Scientist: One glutamate on the target offers a binder both a charged side chain and a backbone to hydrogen-bond with. The target is the bacterial molybdopterin synthase sulfur carrier subunit: MRLRLFASLRDAAGIEAVELELPDDITVGEALDQLCALYPALGRWREHIMLARNRRYVTIEDRLADGDEIALFPPVSGG

The starting binder is a nanobody, numbered sequentially rather than by an antibody scheme: QVQLQESGGGLVMTGGSLRLSCAVSGRTSRVFATAWFRQAPGKEREFVSGMIWLIAETYSADSVKDRFTISRDKTKNTVYLQMNSLKPEDTAVYYCAALTRPTSGLPTDPSEYNYWGQGTQVTVSS

Folding the sequences together gives this model.
Amino acid sequence: MRLRLFASLRDAAGIEAVELELPDDITVGEALDQLCALYPALGRWREHIMLARNRRYVTIEDRLADGDEIALFPPVSGG
Amino acid sequence: QVQLQESGGGLVMTGGSLRLSCAVSGRTSRVFATAWFRQAPGKEREFVSGMIWLIAETYSADSVKDRFTISRDKTKNTVYLQMNSLKPEDTAVYYCAALTRPTSGLPTDPSEYNYWGQGTQVTVSS
Repeated sequence: MRLRLFASLRDAAGIEAVELELPDDITVGEALDQLCALYPALGRWREHIMLARNRRYVTIEDRLADGDEIALFPPVSGG
Repeated sequence: QVQLQESGGGLVMTGGSLRLSCAVSGRTSRVFATAWFRQAPGKEREFVSGMIWLIAETYSADSVKDRFTISRDKTKNTVYLQMNSLKPEDTAVYYCAALTRPTSGLPTDPSEYNYWGQGTQVTVSS
């Protein structure tokens, strides 16, 4: 599975794309926890990172599957 | 709960090869890393080779990195240690371990791993 980072997340982590091997039944929340451990620069956005699966935003409880395309976006300004 | 069971140990001659298997079962979606450790008689348990599952990053102790390769068959949740060019000093009980708490860096300390198999004996004769 391919992970892509956009905008300030890409700049902070120093990577644009990485191949991931998701375990079966991993939730979005579990994946974000692991990613923030592996790329600590993402930690300051942890509560605000938006994750899209196959170009559709997902919630923290959603499950990810191998073969999905995953993108991480920084929070949009709105508040 | 994660369960681990090693297999594939045995007696092999110096220069030979052996492949260890570690079947990982249970709540495998929680696994952050697996690693192989070994313990020779009278010695402390030492790190051999490990893998961060999400990014498929592998890392090995300097003493084995040119000879041992860790890999994983995702469809079976089985982790392997391919051991080539074996030496008598590789003789040990080999343990598979899993870490289910994400951590920064590459975990090489046995105390960082919270699930363990029972071990498999590897004996390298001269």

Colleague: That is the target's Glu21, near Leu20 and a helix carrying Gln34, Ala37 and Leu38. All structures and binding effects here are computed and would need experiments to confirm them.

Scientist: The first step changes the binder's serine 29 to phenylalanine, leucine 54 to tyrosine and threonine 103 to phenylalanine. On the target, these touch Ile26; Leu20, Glu21, Leu22, Gln34 and Leu35; and, faintly, Ala37. What happens?

Colleague: Computed binding goes down sharply, and no reliable pose emerges. Three new rings may crowd the interface.

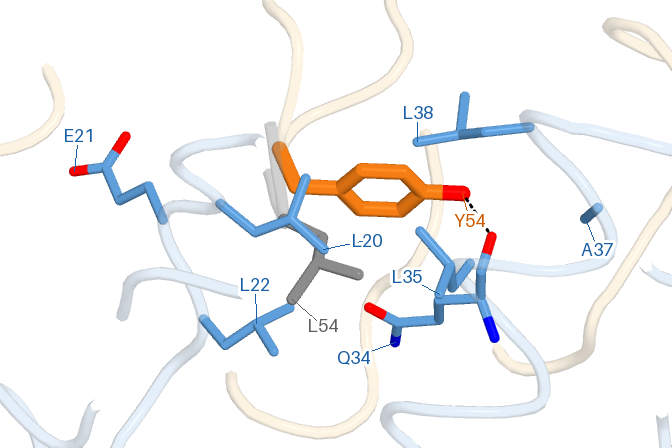
Leucine 54 to tyrosine near Leu20 and Gln34, with old side chains gray, new ones orange and target residues blue. Each close-up shows one of several predicted models, with close polar atoms joined by dashes; the text counts only contacts that most of the models share.

Scientist: What about isoleucine 55 to valine, leucine 99 to aspartate and threonine 103 to serine? Position 55 rests on the target's Leu38, 99 has no steady partner, and 103 grazes Ala37.

Colleague: That is predicted to be harmless, but no better, so the baseline stays. Valine still reaches Leu38, suggesting that isoleucine's extra carbon is dispensable.

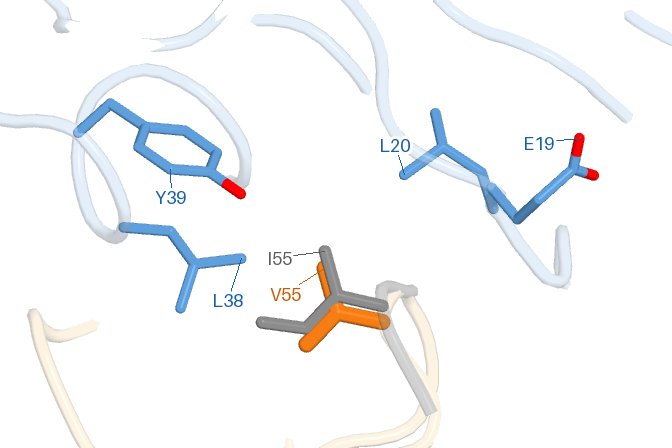
Isoleucine 55 to valine beside the target's Leu38.

Scientist: And leucine 54 to phenylalanine, among the target's leucines, with noncontacting leucine 99 to threonine?

Colleague: The predicted effect is negative, with an uncertain pose. Since 99 tolerates aspartate, the rigid ring at 54 is the likelier cause.

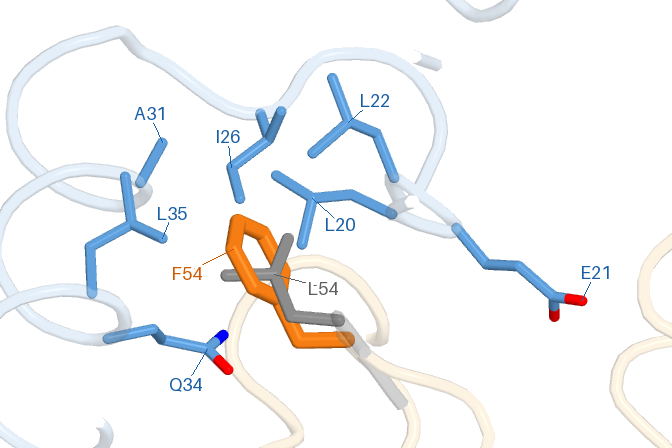
Leucine 54 to phenylalanine near the target's Leu20 and Leu22.

Scientist: Suppose leucine 54 to phenylalanine accompanies serine 29 to glycine and alanine 56 to serine, whose original residues touch the target's Ile26 and Glu21, respectively?

Colleague: They are predicted to destabilize the complex greatly, leaving its arrangement unresolved. Lost packing at 29 might compound crowding at 54.

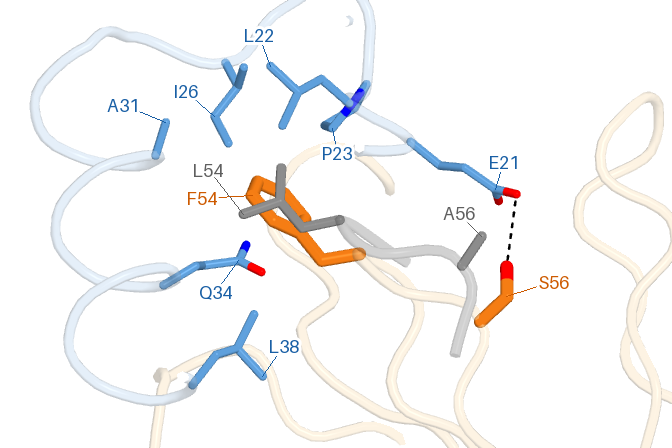
Leucine 54 to phenylalanine and alanine 56 to serine near the target's Glu21 and Leu22.

Scientist: Next come threonine 28 to phenylalanine, phenylalanine 32 to methionine and leucine 54 to tyrosine. Thr28 brushes the target's Pro23, Phe32 lies against Gln34 and Leu38, and Leu54 sits among the leucines.

Colleague: The predicted effect is strongly negative, without a dependable pose. Either losing the ring at 32 or adding one at 54 could be responsible.

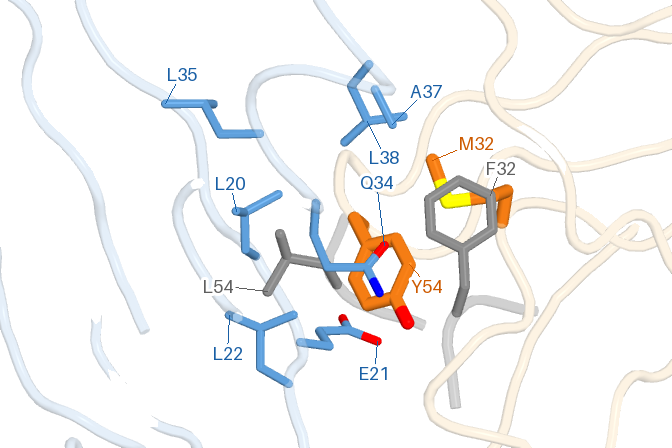
Leucine 54 to tyrosine and phenylalanine 32 to methionine near the target's Gln34 and Leu38.

Scientist: How about arginine 30 to serine, threonine 103 to glutamate and aspartate 109 to serine? The arginine forms a salt bridge with the target's Glu30, 103 skims Ala37, and 109 has no regular contact.

Colleague: Computed binding holds about level, and the baseline stands. The binder's Arg27 takes over the bridge, which may compensate.

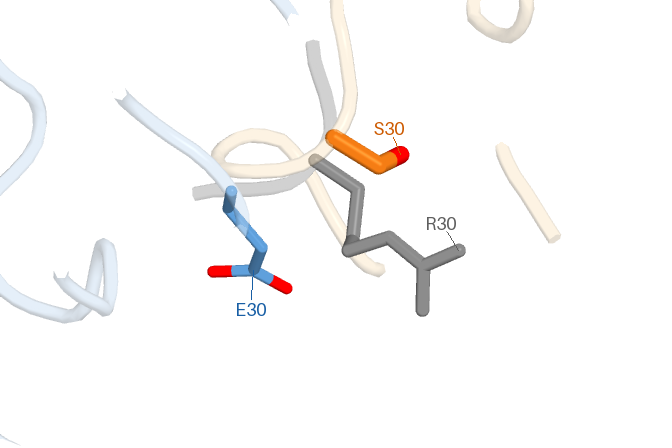
Arginine 30 to serine near the target's Glu30.

Scientist: What of phenylalanine 32 to histidine with leucine 54 to phenylalanine, both neighbors of the target's Gln34?

Colleague: The pair is predicted to be very harmful, and the binder's placement becomes unclear. Polar histidine may cover Leu38 poorly, though the ring at 54 is also suspect.

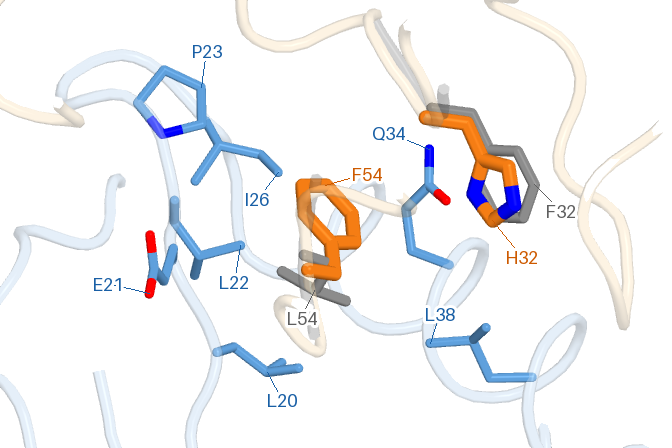
Leucine 54 to phenylalanine and phenylalanine 32 to histidine near the target's Leu22 and Leu38.

Scientist: And phenylalanine 32 to leucine, isoleucine 55 to phenylalanine and threonine 103 to arginine? The first two share the target's Leu38; the third borders Ala37.

Colleague: Down goes computed binding, steeply, with no trustworthy pose. Moving the ring from 32 to 55 may spoil the fit around Leu38.

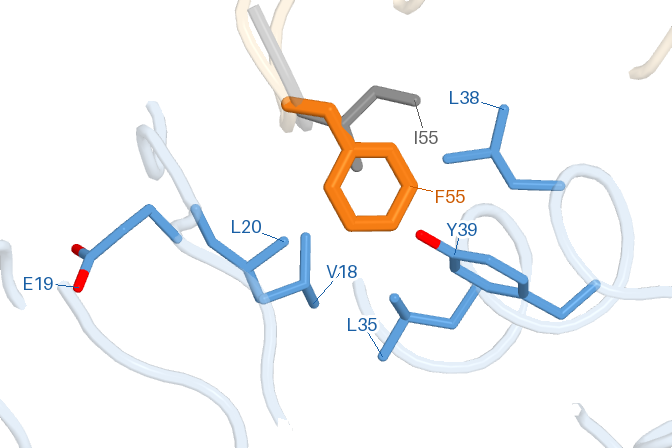
Isoleucine 55 to phenylalanine, laid onto the baseline's pose, near the target's Leu38 and Tyr39.

Scientist: Now take serine 29 to threonine, leucine 54 to alanine and glycine 105 to proline. Ser29 meets the target's Ile26, Leu54 contacts three leucines and Gln34, and Gly105 has no steady partner.

Colleague: The predicted effect is positive, making this the baseline. Thr29 adds Pro23. Ala54 keeps only Leu20 and the backbone hydrogen bond to Glu21, and the binder's Arg30 loses its bridge. Alanine may ease a tight fit, or proline may stiffen CDR3, the third binding loop; the credit can't be divided.

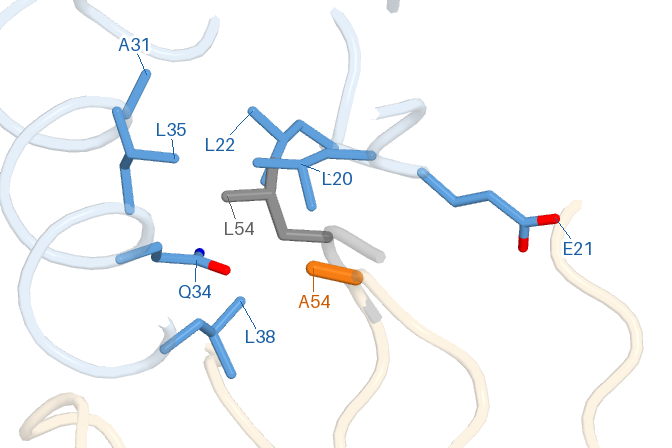
Leucine 54 to alanine near the target's Leu20 and Glu21.

Scientist: From there, what about arginine 27 to phenylalanine, phenylalanine 32 to leucine and proline 102 to tryptophan? On the target, these sit near the like-charged Arg63, on Gln34 and Leu38, and on Asp33 and Gln34.

Colleague: That is predicted to be harmful. Leu32 touches Gln34 and Ala37 but misses Leu38, while Phe27 and Trp102 find no steady partners. Lost packing probably outweighs the new hydrogen bonds from binder positions 29 and 31.

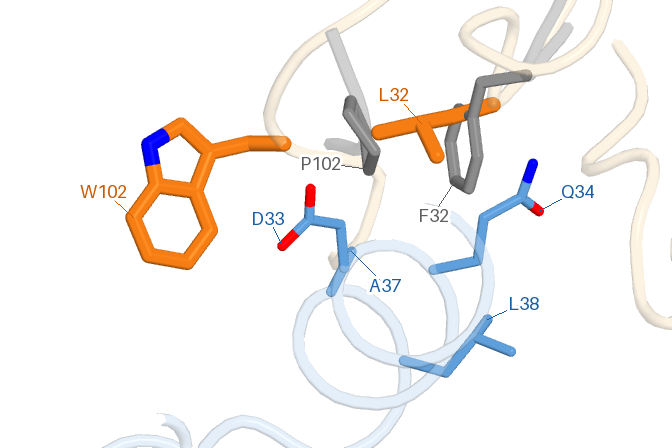
Phenylalanine 32 to leucine and proline 102 to tryptophan near the target's Gln34 and Ala37.

Scientist: Consider isoleucine 52 to valine, alanine 54 to asparagine and serine 104 to tryptophan. They contact the target's Leu38; Leu20 and Glu21; and, lightly, Ala37 and Leu38.

Colleague: A large drop in computed binding follows, with no clear pose. Asparagine's polar amide may suit the leucines poorly, or tryptophan may not fit.

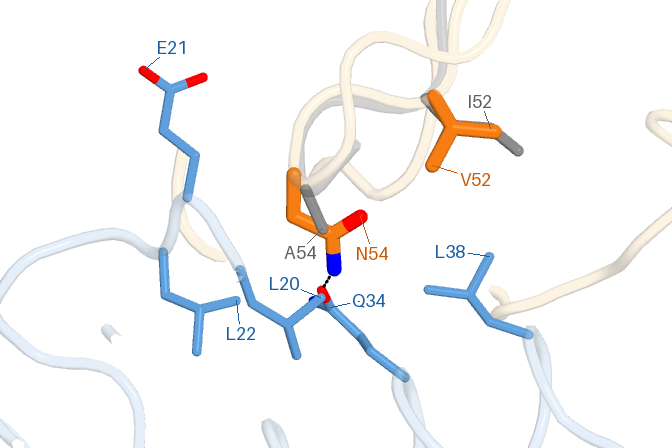
Alanine 54 to asparagine and isoleucine 52 to valine near the target's Leu20 and Leu38.

Scientist: And isoleucine 55 to leucine, threonine 103 to leucine and serine 104 to glycine? Position 55 leans on the target's Leu38; the others skim its helix around Ala37.

Colleague: They are predicted to destabilize the complex. Yet Leu55 keeps Leu38 and adds Leu20, so the contacts don't explain the loss.

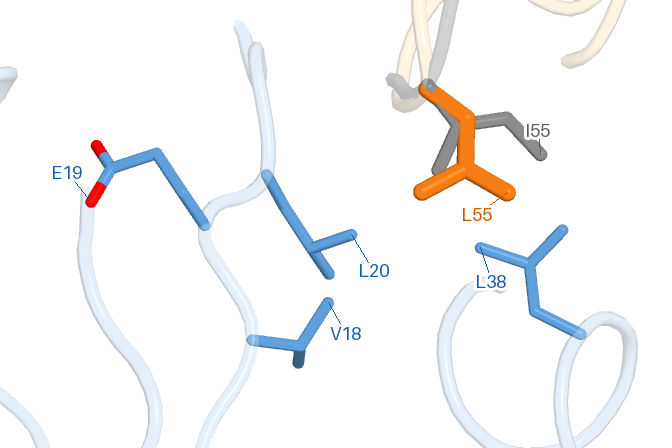
Isoleucine 55 to leucine near the target's Leu20 and Leu38.

Scientist: What about phenylalanine 32 to lysine, proline 102 to alanine and serine 104 to glycine, all along the target's helix from Asp33 to Leu38?

Colleague: The predicted effect is severely negative, and the pose is undetermined. Lysine would bring charge to a nonpolar patch, while the other mutations could loosen CDR3.

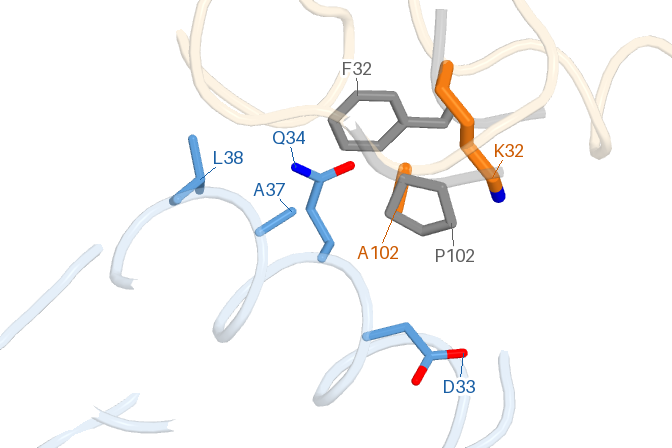
Proline 102 to alanine and phenylalanine 32 to lysine near the target's Asp33 and Leu38.

Scientist: Then threonine 28 to glutamate, arginine 30 to histidine and alanine 54 to lysine? The first two graze the target's Pro23 and Glu30; Ala54 sits against Leu20.

Colleague: Computed binding goes far down, with no convincing pose. Although Glu21 is nearby, lysine may be too long and charged for this spot.

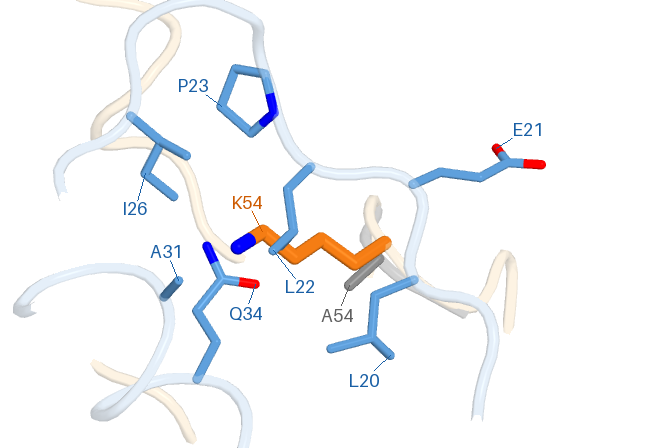
Alanine 54 to lysine, laid onto the baseline's pose, near the target's Leu20 and Glu21.

Scientist: How do arginine 30 to serine, isoleucine 55 to valine and leucine 99 to aspartate fare together? Arg30 only brushes the target's Glu30, Ile55 touches Leu38, and Leu99 has no lasting contact.

Colleague: They are predicted to be helpful and join the baseline. Val55 retains Leu38. The binder's Val31 backbone gains a hydrogen bond to Gln34, Phe32 adds Ala37, and Lys74 replaces Arg72 in bridging to Glu21, though Pro102 loses Gln34. Each mutation appears in an earlier neutral step, so the benefit may depend on context.

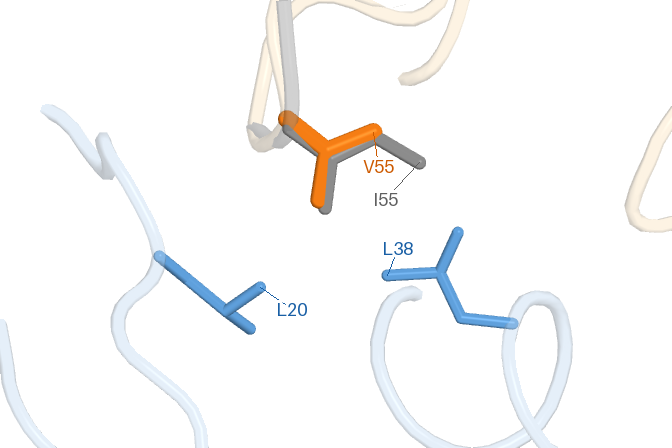
Isoleucine 55 to valine near the target's Leu20 and Leu38.

Scientist: Next are threonine 29 to tyrosine, phenylalanine 32 to asparagine and alanine 54 to arginine. Their target partners are Pro23 and Ile26; Gln34, Ala37 and Leu38; and Leu20 and Glu21.

Colleague: This is predicted to be highly harmful, and no pose is credible. Three packing positions change at once, probably with too much bulk or polarity.

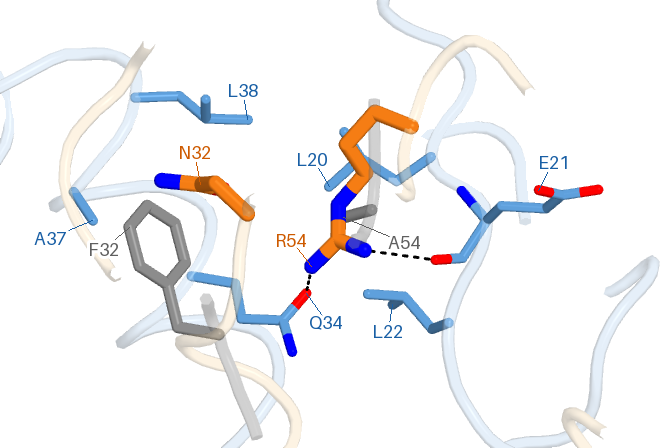
Alanine 54 to arginine and phenylalanine 32 to asparagine near the target's Leu20 and Leu38.

Scientist: And threonine 29 to valine, beside the target's Pro23 and Ile26, with noncontacting aspartate 109 to serine?

Colleague: Computed binding goes up, so both enter the baseline. Val29 keeps Pro23 but loses Ile26, and the binder's Pro102 regains Gln34. A methyl replacing the hydroxyl may suit the nonpolar Pro23, though 109 could contribute.

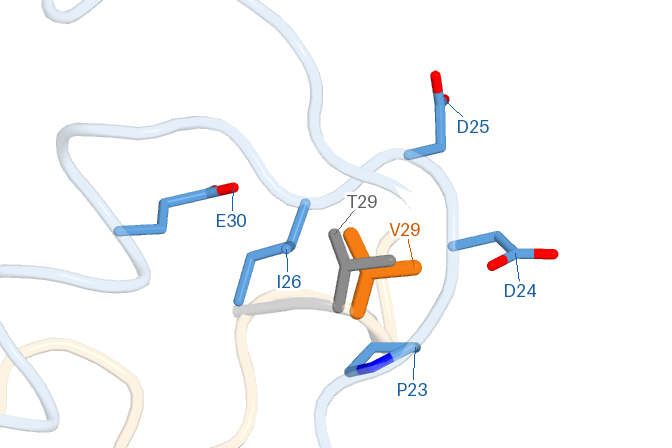
Threonine 29 to valine near the target's Pro23 and Ile26.

Scientist: What about phenylalanine 32 to valine, on the target's Gln34, Ala37 and Leu38, with tryptophan 53 to tyrosine, which just grazes Glu21?

Colleague: The pair is predicted to destabilize the complex badly, leaving the pose in doubt. Valine is probably too short to span that patch.

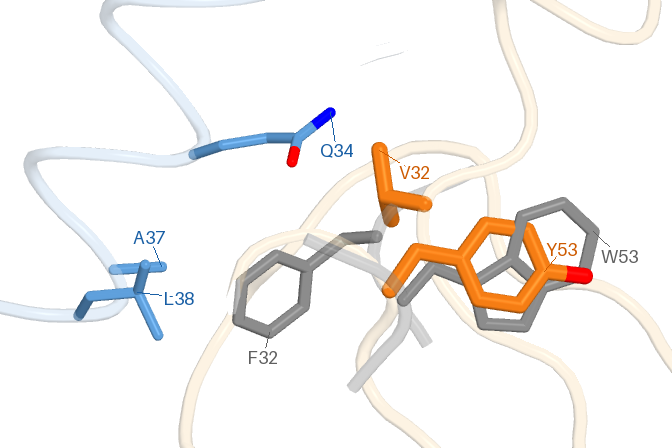
Phenylalanine 32 to valine and tryptophan 53 to tyrosine, with the target's Gln34, Ala37 and Leu38.

Scientist: And phenylalanine 32 to methionine, on that same patch, with proline 105 to methionine? The proline lightly touches the target's Ala37, Leu38 and Pro40.

Colleague: The predicted effect is strongly negative, with no settled pose. Flexible methionines may replace neither the flat ring nor proline's rigidity.

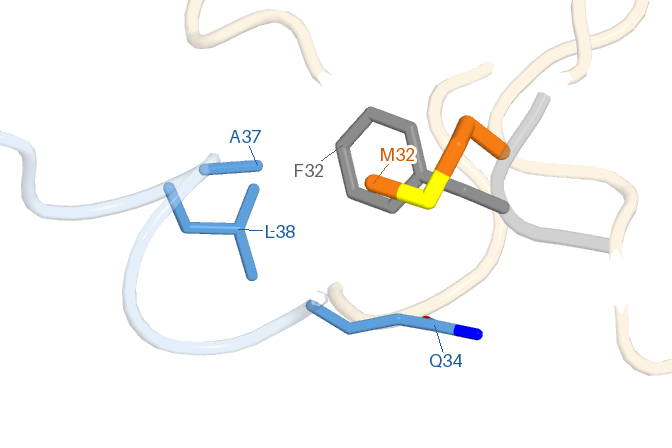
Phenylalanine 32 to methionine near the target's Gln34, Ala37 and Leu38.

Scientist: Which design is best overall?

Colleague: The baseline carrying Val29, Ser30, Ala54, Val55, Asp99, Pro105 and Ser109. Its computed binding is far above the start's, although the modelled interface is only moderately certain: QVQLQESGGGLVMTGGSLRLSCAVSGRTVSVFATAWFRQAPGKEREFVSGMIWAVAETYSADSVKDRFTISRDKTKNTVYLQMNSLKPEDTAVYYCAADTRPTSPLPTSPSEYNYWGQGTQVTVSS

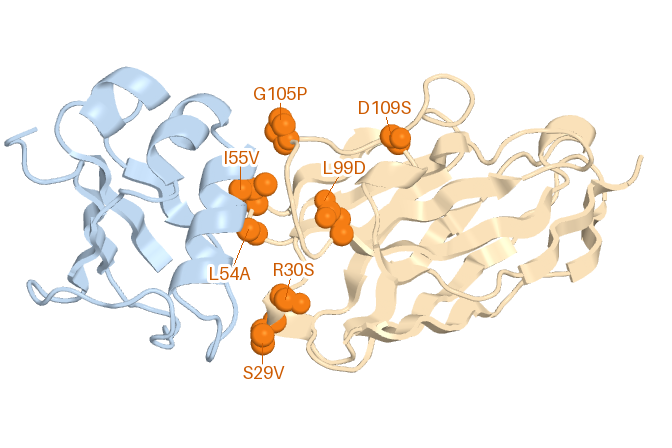
The final complex, with the target pale blue, the binder pale orange and side chains differing from the start as orange spheres.

Scientist: So what does this target want?

Colleague: The predictions favor compact, nonpolar packing. On the binder, that means phenylalanine at 32 over the target's Gln34, Ala37 and Leu38, proline at 102 against the same helix, valine at 29 on Pro23, and alanine at 54 on Leu20, with its backbone bonded to Glu21. The binder's Val31 backbone bonds to Gln34, while Arg27 and Lys74 supply positive charges for Glu30 and Glu21. The predictions argue against replacing Phe32 or putting aromatic, polar or charged side chains at 54, although each such mutation comes with others.